# Editing a minibinder against a bacterial molybdenum cofactor biosynthesis protein

Target, molybdenum cofactor biosynthesis protein: MQKIKQTIVVEWKHLDKDGTTCDRCAETGNEIRRTLSVLQQECGPKGVEIVLMETLLSANNIGDSNLILINGKPLAELLPNAVSAENSCCSCSDLIGKETCCRTIVRFGMTHEAVPAHFIREAICGVARCC

Starting binder: GERAVRIGSVELIRREEGGRTTIELRFYNPEEEEGDEEPELTEVGAFAYDDEESRREAMKQIYKLLDRKSLLLSFKDFQAILEALERFLNQ

Computed backbone of the complex, before any changes:
């Protein structure tokens, strides 16, 4: 039986409106699931447990939609040359009936609305050292 | 001119001709190398630019392709590929 030496909690905050989220959040969710599936296979034998925690947001908390935290620390803080930002999100605005913004990550001068899988892997591998 | 680097199952090639730069990424199948056969080429992406606007568009497309392939590559190889690409793009 492999003892757990470290637990990595990946929290993903996203808008939920009647079981639906915005396009960028949906794509980010797909990237998270792809990444965690691979990393659990790679890191599990090394005693590292990776747990996904989805935090469903209402319209009142939309400003945090598409935010990822690794053990409580925003993903952008774990990545070189990355900052958390936001821009207009048409699919979110359509869901809640008013203009709104959702989280983005700007890295090396490029804006990422959906969070790429390799950002997620880089951040986790930097914390967990199991890659 | 032409510069190339191979990292794991990925080859990056930078070509410059007449003020136009082309970045080519070649993806090979790592699990088909039995004996002395060359690995099978599974995908090629080529992206050209000749000004800053087209360079930024090329960069977006290159990074999108790399991200789609990222989980098929070891973390170490992927990080090395990103470092090599940065050098090619900042020539």
């Amino acid at each position: 039986m492999q003892k757990i030496k470290q637990t990595i909690v990946v929290e993903w905050k996203h808008l939920d409106k009647d079981g639906t989220t915005c396009d960028r959040c949906a794509e980010t969710g797909n990237e998270i699931r792809r990444t965690l599936s691979v990393l659990q296979q790679e890191c599990g034998p090394k005693g590292v447990e990776i747990v996904l925690m989805e935090t469903l947001l209402s319209a009142n908390n939309i400003g945090d939609s598409n935010l990822i935290l690794i053990n409580g620390k925003p993903l952008a803080e774990l990545l070189p040359n990355a900052v958390s930002a936001e821009n207009s999100c048409c699919s979110c605005s359509d869901l809640i009936g008013k203009e709104t913004c959702c989280r983005t990550i700007v890295r090396f001068g490029m804006t990422h609305e959906a969070v790429p899988a390799h950002f997620i892997r880089e951040a986790i591998c930097g914390v967990a050292r199991c890659c | 001119g032409e510069r190339a680097v191979r990292i794991g199952s990925v080859e990056l090639i930078r070509r410059e001709e007449g003020g136009r730069t082309t970045i080519e990424l070649r993806f090979y199948n790592p699990e088909e190398e039995e004996g002395d056969e060359e690995p099978e080429l599974t995908e090629v992406g080529a992206f050209a630019y000749d000004d800053e606007e087209s360079r930024r568009e090329a960069m977006k497309q290159i990074y999108k392709l790399l991200d789609r392939k990222s989980l098929l590559l070891s973390f170490k190889d992927f990080q090395a590929i990103l470092e090599a690409l940065e050098r090619f793009l900042n020539q």

All structures and binding outcomes here come from computation, not measurement.

## F75W+Q79R

What do a larger aromatic ring and a positive charge do in the binder's helix 2?

Result: The variant ranks far worse than the start. Binder F75 originally rests against target R121, E122, C125 and C131, while binder Q79 grazes target E122. The variant cannot be placed reliably. Tryptophan may be too bulky here, but either edit could be responsible.

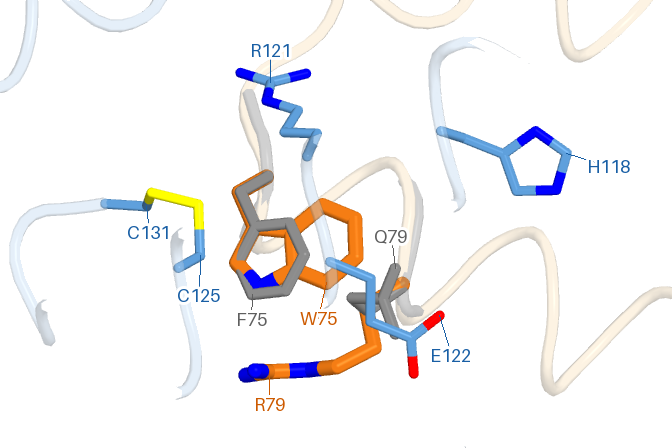
F75W+Q79R with target H118, R121, E122, C125 and C131, showing old side chains in gray, new ones in orange and target residues in blue. These views use one predicted model apiece and draw its polar contacts as dashes; the discussion ignores those that don't recur across predictions.

## M59I+F75L

How does the binder fare with isoleucine in helix 1 and leucine in helix 2?

Result: This pair is computed to be unfavorable, with no dependable model of the complex. Binder M59 only brushes target M110, so losing the well-packed F75 ring seems the likelier cause.

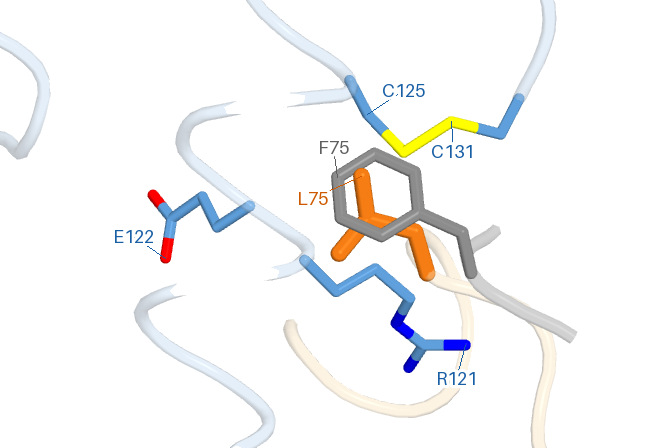
F75L beside target R121, E122, C125 and C131.

## Y63W+L82M

What follows from tryptophan in helix 1 and a flexible methionine in helix 2?

Result: The ranking is essentially unchanged. Binder Y63 lies against target M110, and W63 also reaches target F108 and H118. Binder position 82 skims target H118 either way. Binder D67 loses a hydrogen bond to that histidine, perhaps offsetting the added packing.

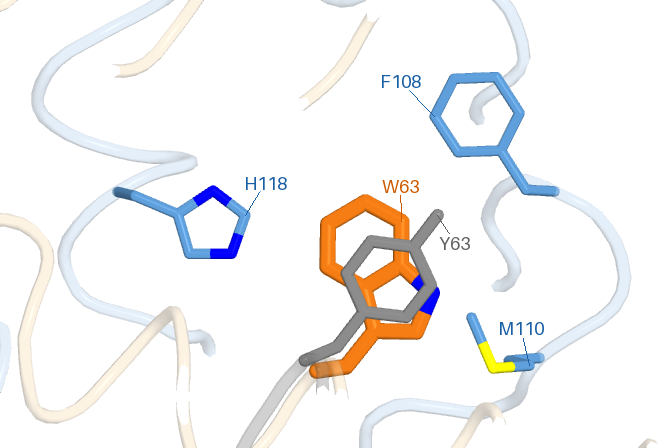
Y63W with target F108, M110 and H118.

## L41V

Does shortening a hydrophobic side chain in a binder loop matter?

Result: The edit is computed to be about neutral. Neither side chain has lasting contact with the target, and the start remains the best design so far.

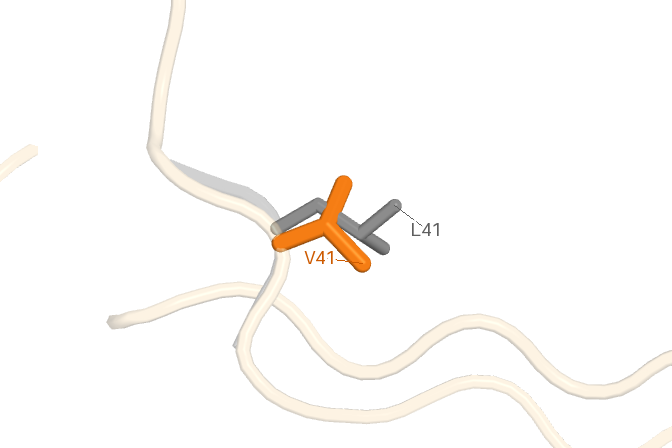
L41V, with no target residue near enough to draw.

## S74P+E86L

What happens when a binder loop gains proline and a helix 2 glutamate becomes leucine?

Result: The variant ranks better, and both edits are carried forward. Binder L86 packs against target F108, where E86 has no stable contact. Binder position 74 still just grazes target R121. Binder Y63 gains packing with target H112 and H118, plus a hydrogen bond to H118. Leucine plausibly suits the nonpolar ring and proline may stiffen the loop, but their contributions cannot be separated.

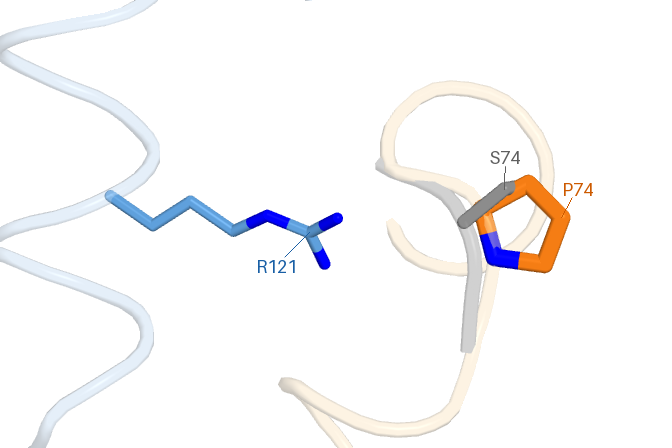
S74P beside target R121.

## Y63V+L73W

How does a smaller side chain in helix 1 combine with a larger one in the loop?

Result: It is computed to be strongly unfavorable. In the best design so far, binder Y63 nestles among target M110, H112, P116, H118 and F119, and binder L73 makes a backbone hydrogen bond to target R121. The variant has no trustworthy placement, possibly through lost aromatic packing, crowding by tryptophan, or both.

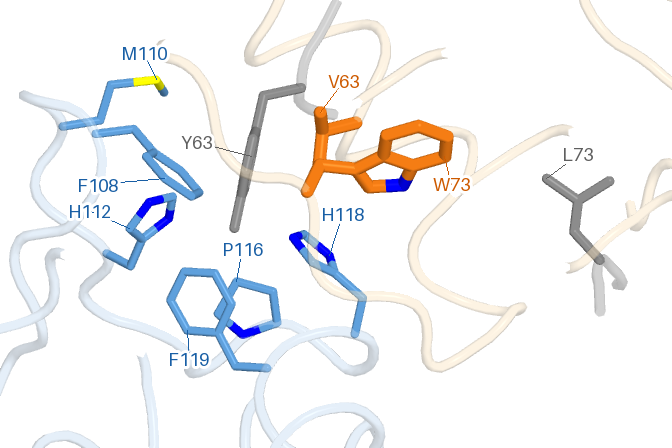
Y63V+L73W overlaid on the earlier design's pose, with target F108, M110, H112, P116, H118 and F119.

## D67N+F75L

What comes of removing a charge from helix 1 and a ring from helix 2?

Result: This variant ranks worse. Binder N67 replaces the like-charge pairing of D67 and target E31 with a hydrogen bond, but gives up the salt bridge to target R34. Binder L75 keeps target R121 and C125 while losing E122 and C131. Binder Y63, Q79 and L82 also lose packing with target F119, E122 and F108, respectively. Together these losses probably outweigh the relieved repulsion.

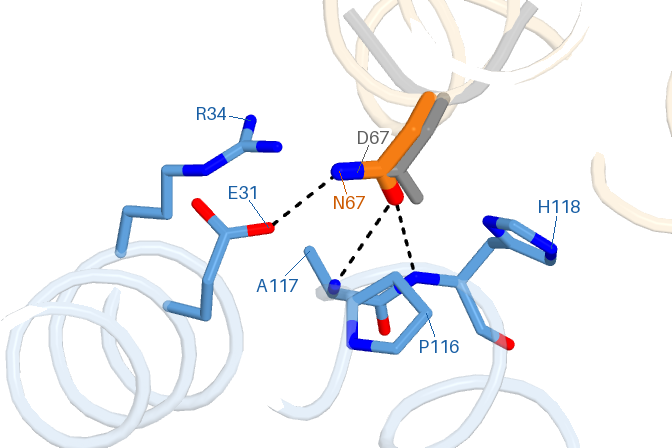
D67N among target E31, R34, P116, A117 and H118.

## Y63F

What is the effect of removing just the hydroxyl from this helix 1 tyrosine?

Result: The edit is computed to be unfavorable. The binder sits differently, and its F63 has no persistent target contact. Phenylalanine cannot make tyrosine's hydrogen bond to target H118, which suggests that a polar group helps position the ring.

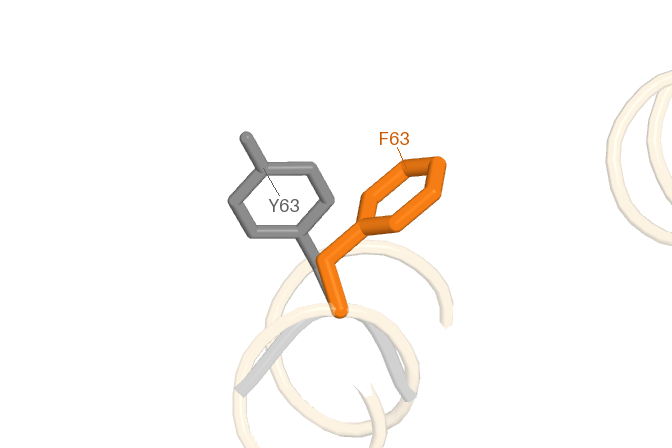
Y63F, with the old binder overlaid on the new pose and no target residue close enough to draw.

## Y63T+K76E

How do threonine in helix 1 and a charge reversal in helix 2 fare?

Result: Together they rank worse. The binder shifts, leaving its T63 without the packing or hydrogen bond of Y63. Binder position 76 has no stable contact before or after. Threonine may be too short to replace tyrosine, although the charge reversal could also contribute.

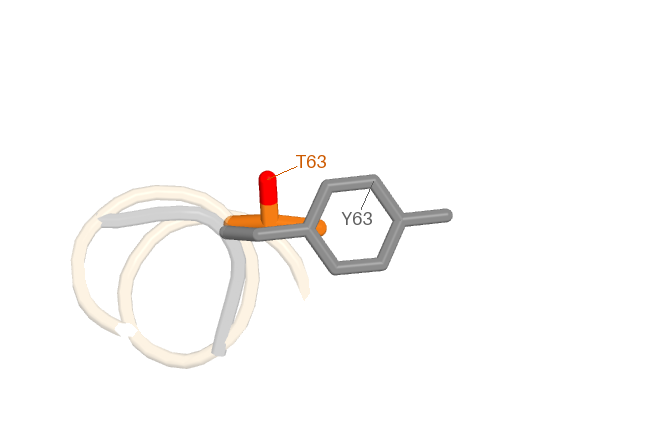
Y63T, with the old binder superposed on the new pose and no target residue in drawing range.

## K60R+Y63Q

What do arginine and glutamine bring to helix 1?

Result: The combination is computed to be unfavorable. Binder R60 packs against target M110 as lysine does. Binder Q63 keeps target M110 and H112, hydrogen bonding to the latter, but loses P116, H118 and F119. Binder S70 gains packing with target H118. Binder D67 escapes target E31 yet loses its hydrogen bonds to the backbone of target A117 and H118. The missing ring may loosen this whole region.

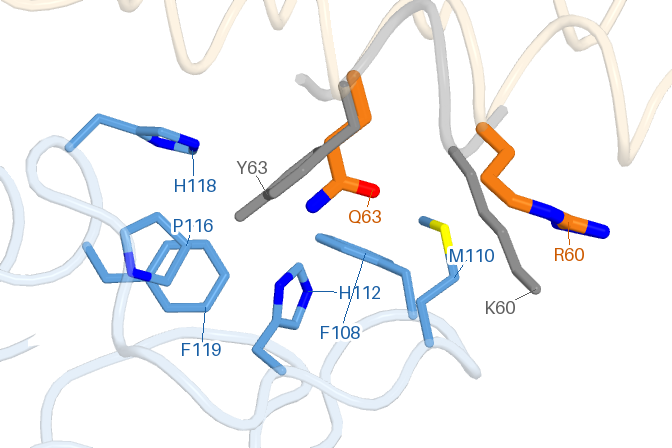
K60R+Y63Q with target F108, M110, H112, P116, H118 and F119.

## F78L

How does leucine compare with phenylalanine at this helix 2 position?

Result: Leucine ranks worse. Binder F78 leans on target H118, whereas L78 has no lasting contact in a changed binding arrangement. A flat ring probably fits the histidine better than a branched chain does.

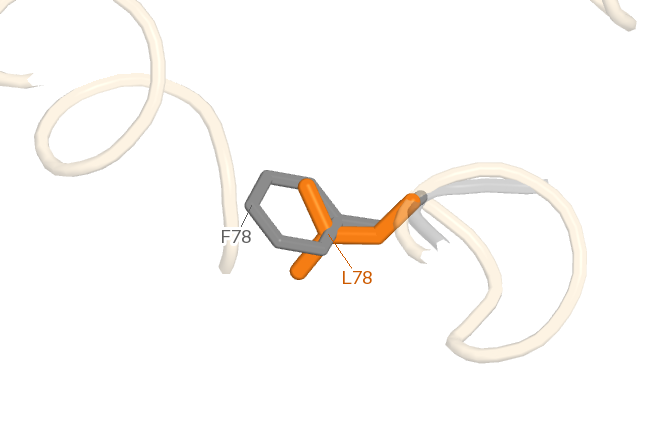
F78L, with the old binder laid over the new pose and no target residue near enough to show.

## D67N+L71N

What happens with two asparagines in helix 1?

Result: The pair is computed to be unfavorable. Binder L71 normally sits among target R34, T35, V38, A117 and R121, near the salt bridge and hydrogen bonds of binder D67. The variant docks differently, with neither asparagine steadily engaged. A polar amide may suit leucine's site poorly, though neither edit is tested alone.

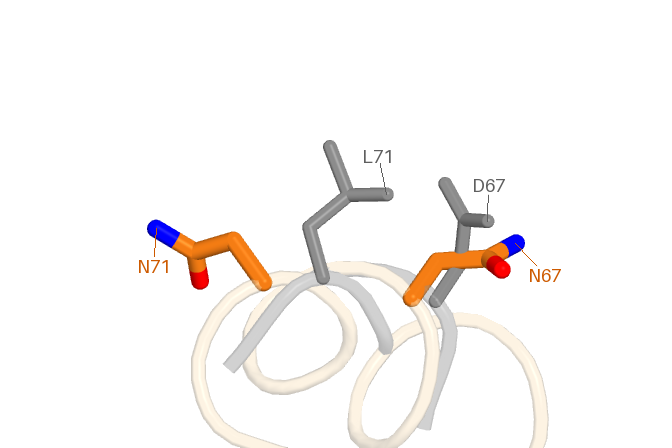
D67N+L71N, with the old binder overlaid on the new pose and no target residue in drawing range.

## R56Y

What does exchanging a helix 1 arginine for tyrosine do?

Result: The edit is computed to be favorable and joins S74P+E86L in the best design so far. Binder R56 only brushes target G109, while Y56 packs against target M110. Aromatic rings pair well with methionine, which likely explains the gain.

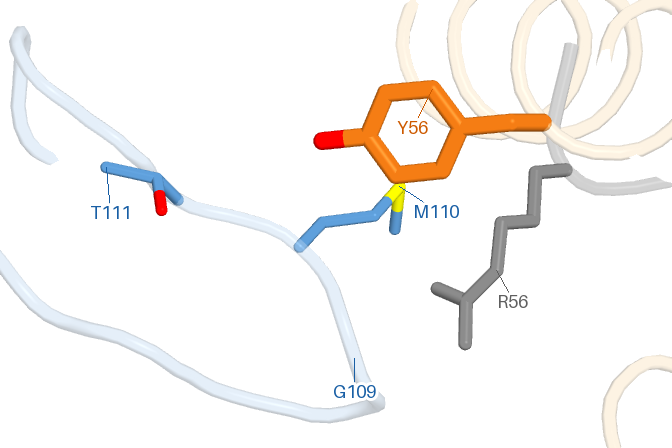
R56Y beside target G109, M110 and T111.

## L71A+L82I

What if one leucine is trimmed in helix 1 and another reshaped in helix 2?

Result: The variant ranks worse. The binder repositions, and both sites lose steady contact: binder 71 with the patch around target V38, and binder 82 with target F108. Alanine is probably too small for its site, but isoleucine may share the blame.

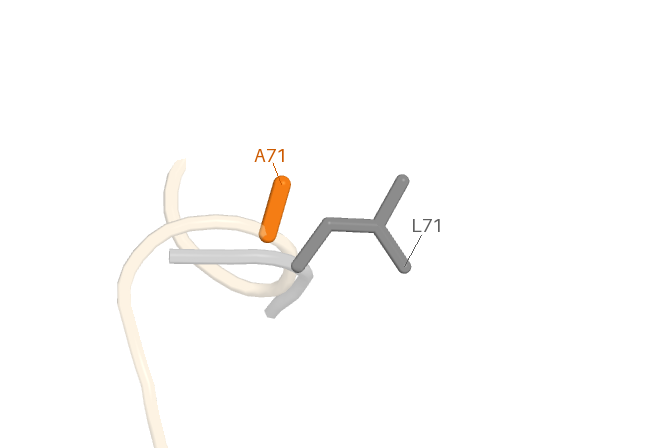
L71A, with the old binder superposed on the new pose and no target residue close enough to show.

## K60E+L73I

How does a charge reversal in helix 1 combine with isoleucine in the loop?

Result: This variant ranks better, so both edits are kept. Binder E60 still rests on target M110, and binder I73 retains the backbone hydrogen bond to target R121. These unchanged contacts do not explain the improvement.

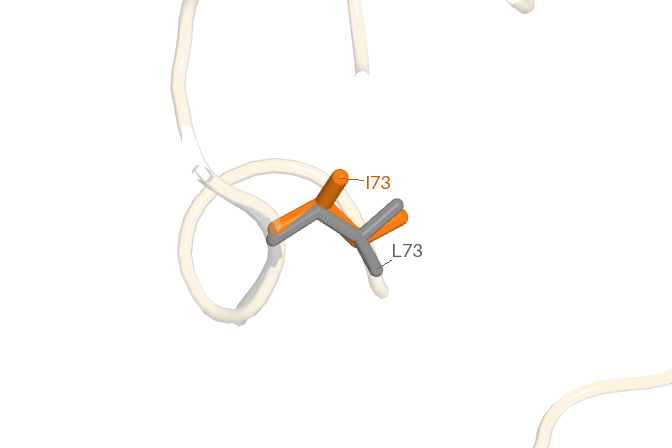
L73I, with no target residue near enough to draw.

## F75Y

What does adding a hydroxyl to this helix 2 ring do?

Result: It is computed to be roughly neutral, and F75 stays. Either binder ring contacts target R121, E122, C125 and C131, so the hydroxyl appears to be tolerated without adding much.

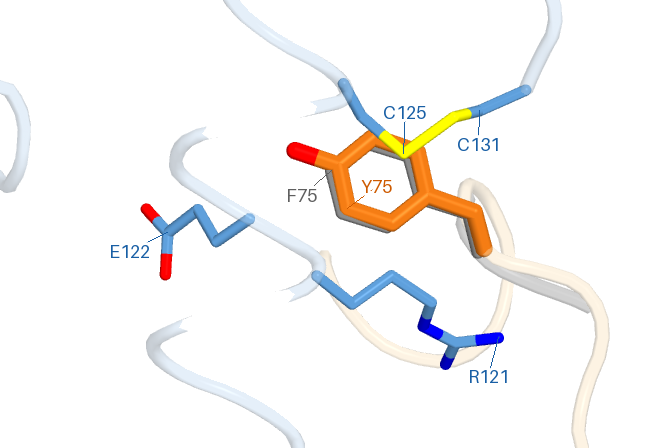
F75Y with target R121, E122, C125 and C131.

## S70Y+F78K

What follows when helix 1 gains a ring and helix 2 trades one for lysine?

Result: The pair ranks worse. Binder S70's backbone hydrogen bond to target R121 and binder F78's packing against target H118 both vanish as the binder moves. Losing the F78 ring fits the F78L outcome, though tyrosine's bulk may also interfere.

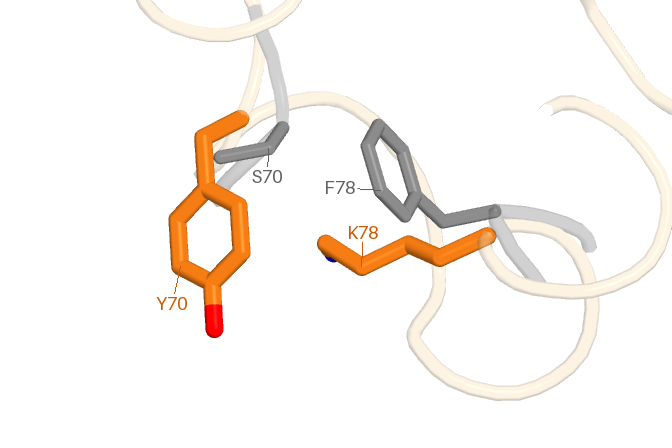
S70Y+F78K, with the old binder laid over the new pose and no target residue in drawing range.

## R68K

Does the kind of positive side chain matter at this helix 1 position?

Result: The variant ranks about level and is not kept. Both side chains only skim target R34.

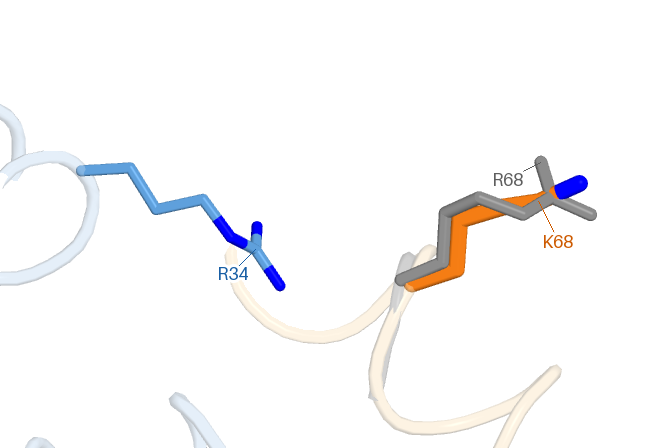
R68K beside target R34.

## R56Y+K60E+L73I+S74P+E86L

The overall best design carries these edits, ranks far better than the start and has a confidently predicted interface.

Final binder: GERAVRIGSVELIRREEGGRTTIELRFYNPEEEEGDEEPELTEVGAFAYDDEESRYEAMEQIYKLLDRKSLLIPFKDFQAILEALLRFLNQ

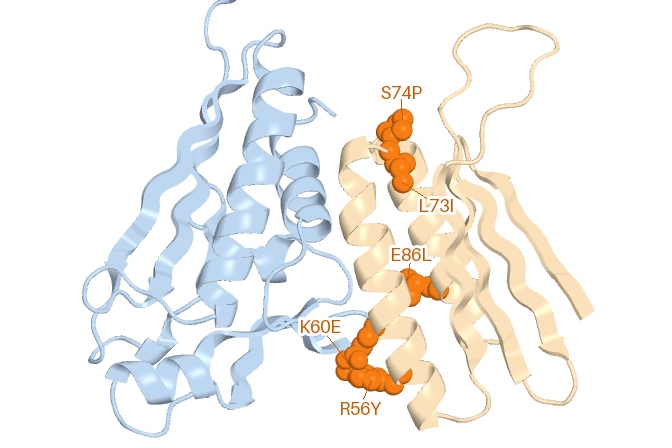
The final complex, with the target in pale blue, the binder in pale orange and side chains that differ from the start as orange spheres.

## What this target wants from a binder

Along binder helix 1, the predictions favor tyrosine at 56 against target M110 and tyrosine at 63 against target M110 and H112. They support keeping binder D67, which forms a salt bridge with target R34 and hydrogen bonds with target A117 and H118. Binder L71 supplies hydrophobic bulk against target R34, T35, V38 and R121, while binder S70 and I73 make backbone hydrogen bonds to that same R121.

In helix 2, the predictions favor phenylalanine or tyrosine at 75 against target R121, E122, C125 and C131, and phenylalanine at 78 against target H118. Binder L86, which meets target F108, is favored as a pair with P74, as E60 is with I73.

The predictions argue most directly against Y63F and F78L, each tested alone. Combined edits also suggest avoiding nonaromatic residues at binder 63, asparagine at 67, small or polar residues at 71, and leucine or tryptophan at 75.